Client: The target is an Lcl C-terminal domain-containing protein from Gammaproteobacteria.

Target sequence: MKLTNKMLILVIAIFANSVYAAPDQICLQGVPLSAPNSRYIMNNNGTVKDIKTGLTWMRCLVGMHWDATENSCTGEPMVNSWQSALMTVKNINSPLSSHYLRQFAGIKHWRLPNIKELQSLQETSCYIPAVNRIAFPNSVKDAYSVAGTVWSATPSMIADEAYIFGLSDGLIFKQGGNAATYSSLLVAE

Starting binder sequence: MKVLYEHTLTAIISTVDKDGKPLDPNALEENVIGVRFIARIQVREALSELGDGFTFVLKSEKVKRLKDDPDKARVVVTLLGVDID

Backbone model:
């Protein structure tokens, strides 16, 4: 990195200038992407297959709805405690459930990703979002929202604490499962 | 979780736009996230020989408007490069 703090501050301020619109992804110039469009099979049913890991992901956060006409996610992400997020996934997978995501895209078994799976989505050259924005549209609606942070299934070393992943910054943090509410991004084998 | 590297970045960001008007909270937060991103790059450079064998954990972040220049704030970000295996 060759930019000074002064030049860096100017670059950040330029992107955040004026009346705030929904954030556009900000990327380093001239640096290869780690999660380019070619890494994903983009399905019009609201899923993507990541050819690097073989995993299938929902494209929208839980609480949002896939719009096949616009290739976008509409509505608002649902935020939950960690236990409530796990219960929501159990409900989605229940054959008796009325949950709108039950058997989503014909898939019967969805789960919270582990923290390594979430980390694998990081686009190392970009932020806001720090993931592929075509594969996961509308994943960060504004920079201030906790809804752009997702729970993992990975507990920390401390009881009732789990790792979380920031879709906006690509960073991992530990959070008490009842101390905060975050969104969920679901994955299938 | 094994901590491989701890890095602290201190940066000065603008709290105003090019016309001198206060940034709205979302625009200001976008600038703070930009500081996190630079810290992530610096940790990756420091751990470059590990390739993709580590990840980034945010340890702490502090944002404080400068007393001498209210159009600016100091951001202090501490990141950990960790092996979650």
């Amino acid at each position: 990195m060759k930019l000074t703090n002064k030049m860096l501050i100017l670059v950040i301020a330029i992107f955040a200038n004026s009346v705030y619109a929904a954030p556009d992804q900000i990327c380093l110039q001239g640096v290869p992407l780690s999660a380019p469009n070619s890494r994903y099979i983009m399905n019009n049913n609201g899923t993507v297959k990541d050819i690097k890991t073989g995993l299938t992901w929902m494209r929208c956060l839980v609480g949002m709805h896939w719009d096949a006409t616009e290739n976008s996610c509409t509505g608002e992400p649902m935020v939950n405690s960690w236990q409530s997020a796990l219960m929501t996934v159990k409900n989605i997978n229940s054959p008796l459930s009325s949950h709108y995501l039950r058997q989503f895209a014909g898939i019967k078994h969805w789960r919270l990703p582990n923290i390594k799976e979430l980390q694998s989505l990081q686009e190392t050259s970009c932020y806001i979002p720090a993931v592929n924005r075509i594969a996961f549209p509308n994943s960060v609606k504004d920079a201030y929202s906790v809804a752009g942070t997702v729970w993992s299934a990975t507990p920390s070393m401390i009881a009732d604490e789990a790792y979380i992943f920031g879709l906006s910054d690509g960073l991992i943090f530990k959070q008490g499962g009842n101390a905060a509410t975050y969104s969920s991004l679901l994955v299938a084998e | 979780m094994k901590v491989l590297y701890e890095h602290t970045l201190t940066a000065i960001i603008s709290t105003v736009d090019k016309d001198g008007k206060p940034l709205d909270p979302n625009a200001l937060e976008e600038n703070v996230i930009g500081v996190r991103f630079i810290a992530r790059i610096q940790v990756r450079e420091a751990l470059s020989e590990l390739g993709d064998g580590f990840t980034f954990v945010l340890k702490s972040e502090k944002v404080k408007r400068l007393k001498d220049d209210p159009d600016k704030a100091r951001v202090v970000v501490t990141l950990l490069g960790v092996d979650i295996d």

Consultant: All structures and binding outcomes here are computer predictions, not measurements.

Client: What happens on mutating the binder's alanine 27 to glutamate?

Consultant: Predicted binding stays about the same. Ala27, in the binder's helix, rests against the target's Tyr20, whereas glutamate finds no steady partner. The binder shifts and its Asn26 also leaves Tyr20, which suggests these particular contacts are dispensable. The starting design remains the baseline.

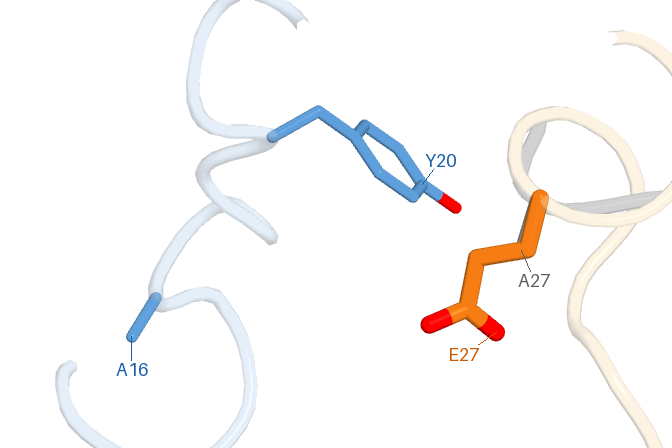
Binder alanine 27 (gray) to glutamate (orange), with the target's Ala16 and Tyr20 in blue. The close-ups each come from a single predicted structure, whose polar contacts are dashed; only those that persist from model to model count as bonds in the text.

Client: And next door, asparagine 26 to glutamate?

Consultant: That is predicted to diminish binding. Asn26 touches the target's Tyr20 and Asp142 and hydrogen-bonds to the backbone of Ala143 and Tyr144 in a target loop. Glutamate merely lies against Tyr144. It lacks the amide's hydrogen-bond donor and brings negative charge near Asp142, either of which could explain the loss.

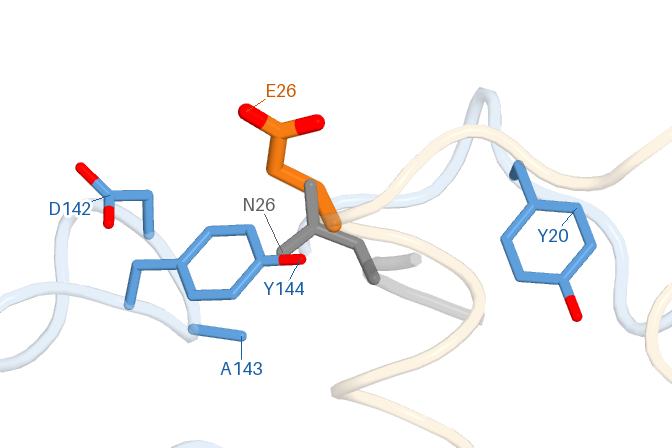
Binder asparagine 26 to glutamate, with the target's Tyr20, Asp142, Ala143 and Tyr144.

Client: What about isoleucine 13 to tryptophan, in the binder's first strand?

Consultant: The predicted loss is large. Neither side chain has a steady target contact, so there is no direct explanation. The binder's Asn26 now leans on the target's Tyr144, losing its hydrogen bond there and its contact with Asp142. The bulky ring may disturb the binder's own packing.

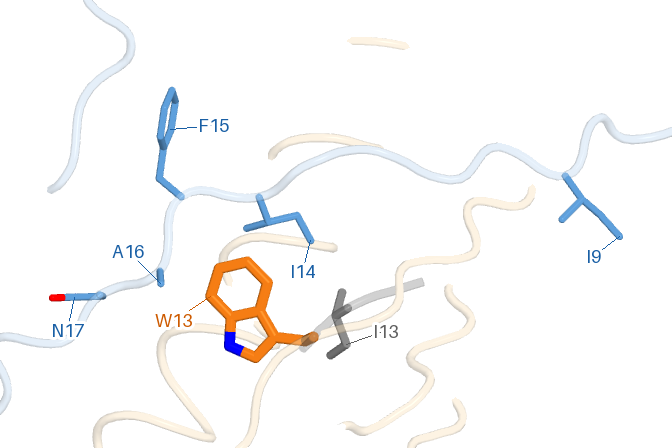
Binder isoleucine 13 to tryptophan, with the target's Ile9 and Ile14 through Asn17.

Client: Back in the helix, how does arginine 40 to serine fare?

Consultant: This variant is predicted to bind worse. Arg40 lies along the target's Gln122 and Leu171 and hydrogen-bonds to the target backbone at Glu123, Thr124, Cys126 and Asp169. Serine only grazes Leu171, and the binder shifts. A short hydroxyl side chain probably cannot replace arginine's reach and multiple donors.

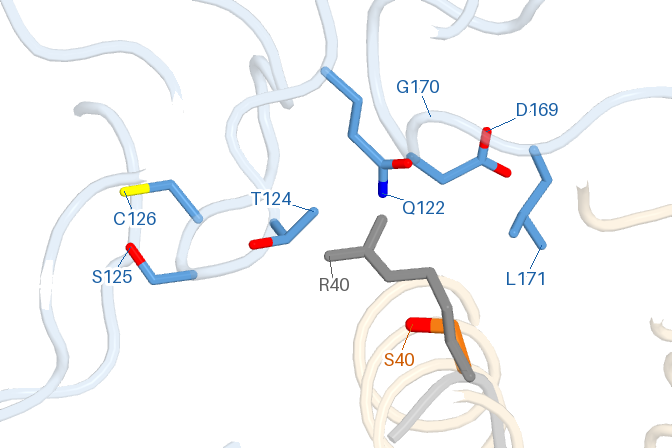
Binder arginine 40 to serine, with target residues including Gln122, Thr124, Cys126, Asp169 and Leu171.

Client: And glutamate 45 to aspartate?

Consultant: It is expected neither to help nor to hurt. This helix position has no lasting contact with the target in either form, and the mutation keeps the charge while shortening the side chain.

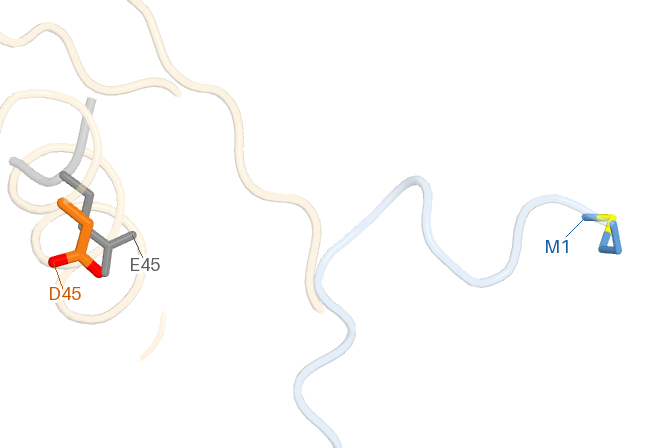
Binder glutamate 45 to aspartate, with the target's Met1.

Client: What does isoleucine 84 to phenylalanine do, in the binder's C-terminal loop?

Consultant: It is predicted to boost binding, and this variant becomes the baseline. Isoleucine touches only the target's Ile115. Phenylalanine keeps that contact and also reaches the target's Tyr163 and Ile172, so the larger ring seems to cover more of a hydrophobic patch where a helix meets the strands.

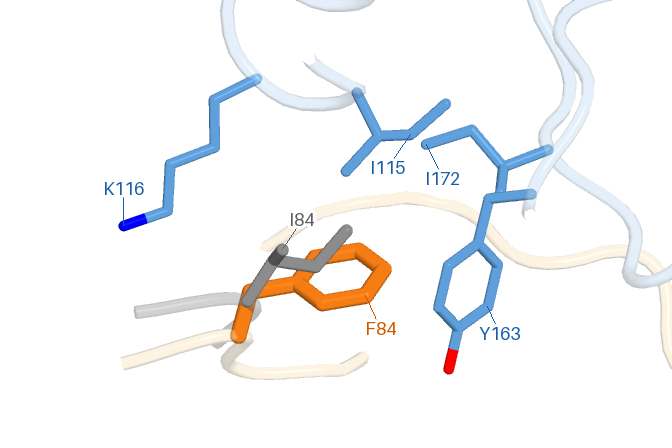
Binder isoleucine 84 to phenylalanine, with the target's Ile115, Lys116, Tyr163 and Ile172.

Client: How about proline 25 to valine, at the start of the helix?

Consultant: The prediction hardly moves. Proline brushes the target's Tyr144 and valine sits against it more fully, but the extra nonpolar contact apparently counts for little. The baseline keeps Pro25.

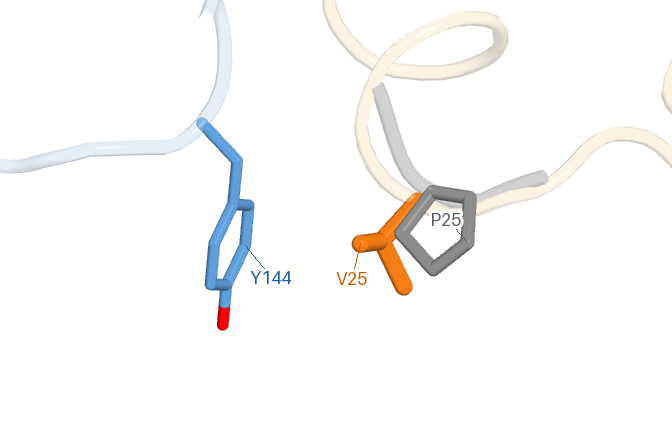
Binder proline 25 to valine, with the target's Tyr144.

Client: What if the binder's new phenylalanine 84 goes to lysine?

Consultant: That is expected to hurt badly. The ring's contacts with the target's Ile115, Tyr163 and Ile172 vanish, and lysine makes only a hydrogen bond from its backbone to the target's Lys116. The binder also shifts. A charged tip probably suits this greasy patch poorly, especially beside another lysine, so Phe84 stays.

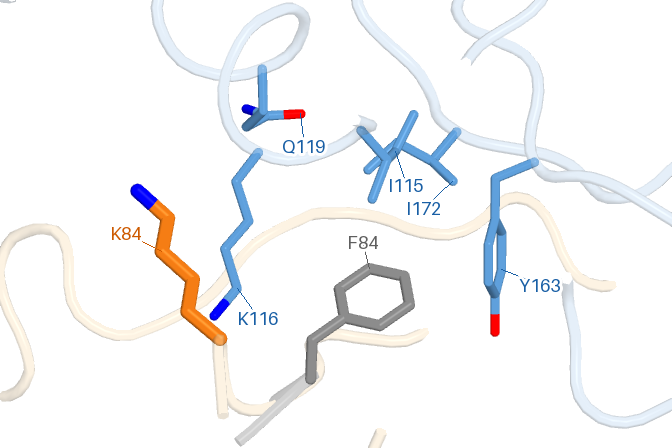
Binder phenylalanine 84 to lysine, with the target's Ile115, Lys116, Gln119, Tyr163 and Ile172.

Client: And phenylalanine 37 to glutamate, midway along the helix?

Consultant: The variant is predicted to bind far worse. Phe37 nestles among the target's Leu28, Ser125, Cys126 and Tyr127. With glutamate the binder cannot be placed reliably, so its contacts are unknown. A likely cause is the cost of burying a charge where an aromatic ring fits.

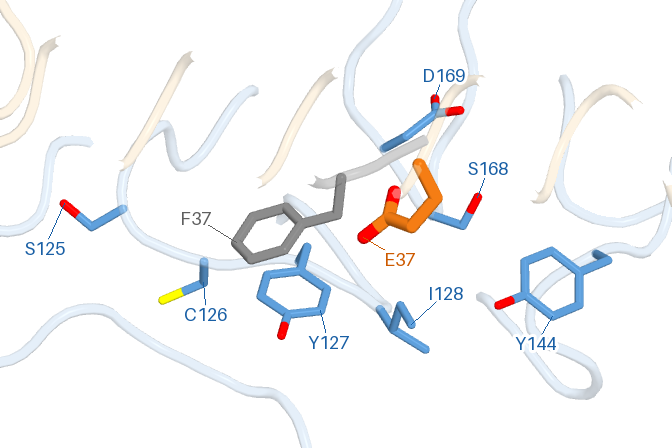
Binder phenylalanine 37 to glutamate, with target residues including Ser125, Cys126, Tyr127 and Ile128.

Client: What comes of tyrosine 5 to tryptophan, in the first strand?

Consultant: Predicted binding is essentially unchanged. Tyr5 pairs its backbone with the target's Leu3 and touches the target's Asn5 and Met7, while tryptophan holds none of these. The binder's Arg40 also trades hydrogen bonds to the target's Glu123 and Thr124 for one to Gln122. The target's N-terminal stretch appears to contribute little, and Tyr5 stays.

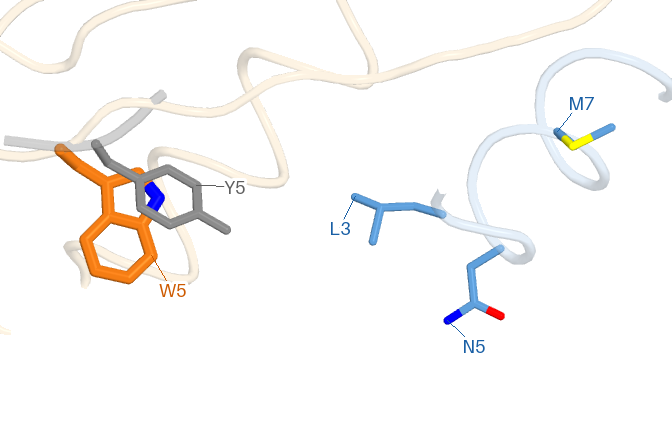
Binder tyrosine 5 to tryptophan, with the target's Leu3, Asn5 and Met7.

Client: And valine 16 to alanine?

Consultant: There is no real predicted gain or loss. This binder loop position makes no steady target contact with either residue, so trimming it presumably takes nothing from the interface.

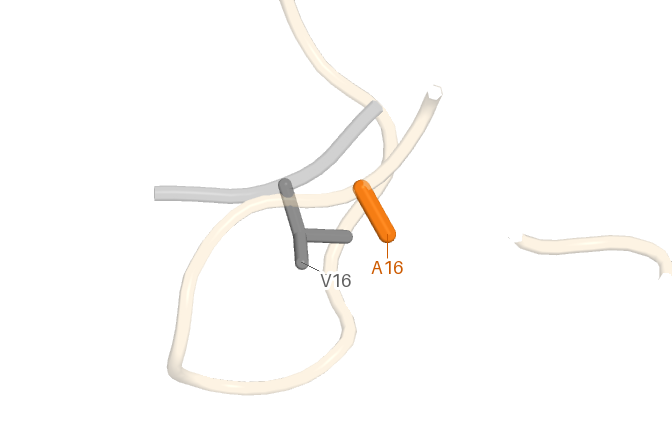
Binder valine 16 to alanine, with no target residue near enough to draw.

Client: In the second strand, what about phenylalanine 56 to leucine?

Consultant: It brings a large predicted gain, and Leu56 joins Phe84 in the baseline. Both the old and new residues touch the target's Leu171 and pair backbone to backbone with its Ile172. Leucine gives up contact with the target's Gln122 and adds a hydrogen bond from its own backbone to the target's Gln119. The binder's Arg44 now hydrogen-bonds to Gln122, though its Phe84 slips off Ile172. The smaller side chain may leave room for these polar groups to meet.

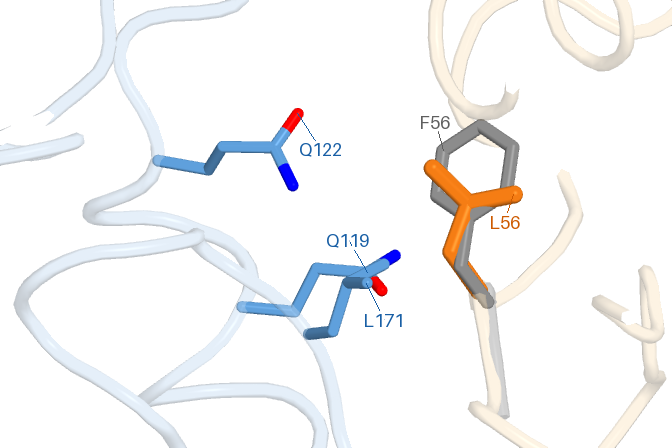
Binder phenylalanine 56 to leucine, with the target's Gln119, Gln122 and Leu171.

Client: How does leucine 79 to aspartate do, in the third strand?

Consultant: It is predicted to diminish binding sharply. Leu79 meets the target's Leu171, whereas aspartate has no stable partner. The binder moves, and its Asn26 loses the hydrogen bonds to the target's Ala143 and Tyr144. A charge here plausibly disrupts the hydrophobic cluster around Leu171, and perhaps the binder's core too.

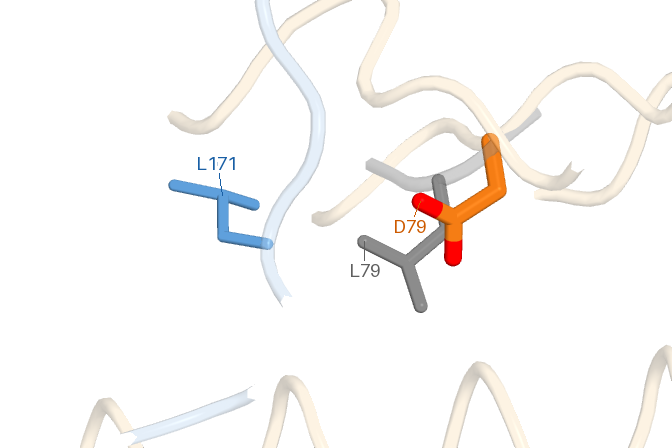
Binder leucine 79 to aspartate, with the target's Leu171.

Client: And threonine 8 to tyrosine?

Consultant: This variant is predicted to bind about as well as the baseline and is not carried forward. Thr8, in the first strand, only skims the target from Met7 to Leu10, and tyrosine makes no steady contact. The binder's Phe84 picks up the target's Lys116, without evident benefit.

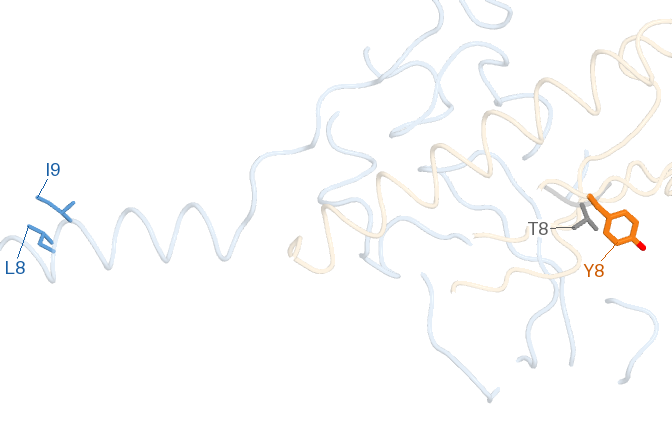
Binder threonine 8 to tyrosine, with the target's Leu8 and Ile9.

Client: What about lysine 2 to isoleucine, in the same strand?

Consultant: No appreciable change is predicted, so Lys2 stays. Neither residue engages the target steadily, which may be why removing the charge matters little. The contact between the binder's Phe84 and the target's Lys116 appears here too.

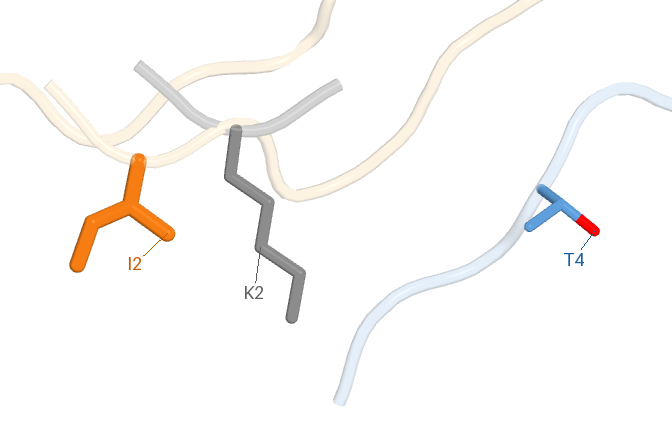
Binder lysine 2 to isoleucine, with the target's Thr4.

Client: And threonine 55 to asparagine, in the second strand?

Consultant: That is expected to help, and it enters the baseline. Threonine rests against the target's Gln119 and Ile172. Asparagine keeps the Ile172 contact and hydrogen-bonds to Gln119, while the binder's Phe54 loses its backbone bond to that residue. The binder's Phe84 also gains contact with the target's Lys116 and Ile172. The longer amide may be a better partner for glutamine, though the extra ring packing could contribute.

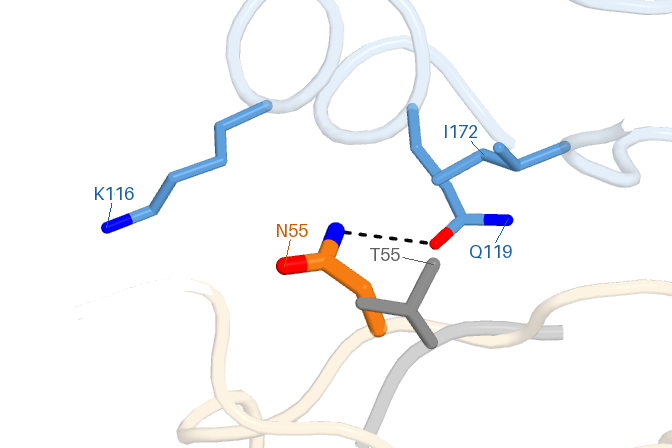
Binder threonine 55 to asparagine, with the target's Lys116, Gln119 and Ile172.

Client: Which design comes out best overall?

Consultant: The one combining isoleucine 84 to phenylalanine, phenylalanine 56 to leucine and threonine 55 to asparagine. It is predicted to bind far better than the start, and its interface is modelled with confidence.

Final binder sequence: MKVLYEHTLTAIISTVDKDGKPLDPNALEENVIGVRFIARIQVREALSELGDGFNLVLKSEKVKRLKDDPDKARVVVTLLGVDFD

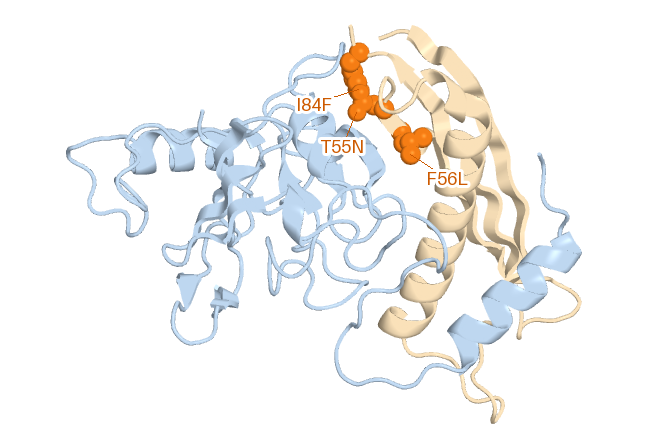
The whole final complex, with the target pale blue, the binder pale orange and side chains that differ from the start as orange spheres.

Client: So what does this target want from a binder?

Consultant: The predictions favor a binder strand paired with the target's backbone at Ile172, with hydrophobic side chains gathered around the target's Leu171. On the binder, that means leucine over phenylalanine at 56 and leucine over aspartate at 79. They also favor an amide at 55 for the target's Gln119, and an aromatic ring at 84 for the target's Ile115, Tyr163 and Ile172.

Along the binder's helix, they favor Phe37 against the target's Leu28 and Tyr127, with Arg40 and Asn26 hydrogen-bonding to the backbone of target loops. The binder's Arg36, Asp52 and Asp85 form modelled salt bridges with the target's Asp169, Lys52 and Lys116 respectively, though no variant tests them.

The mutations at binder positions 2, 5, 8, 16, 25, 27 and 45 make little predicted difference. What the predictions disfavor is charge at the hydrophobic positions 37, 79 and 84, glutamate at 26, a short side chain like serine at 40, and tryptophan at 13, even though that position has no steady contact with the target.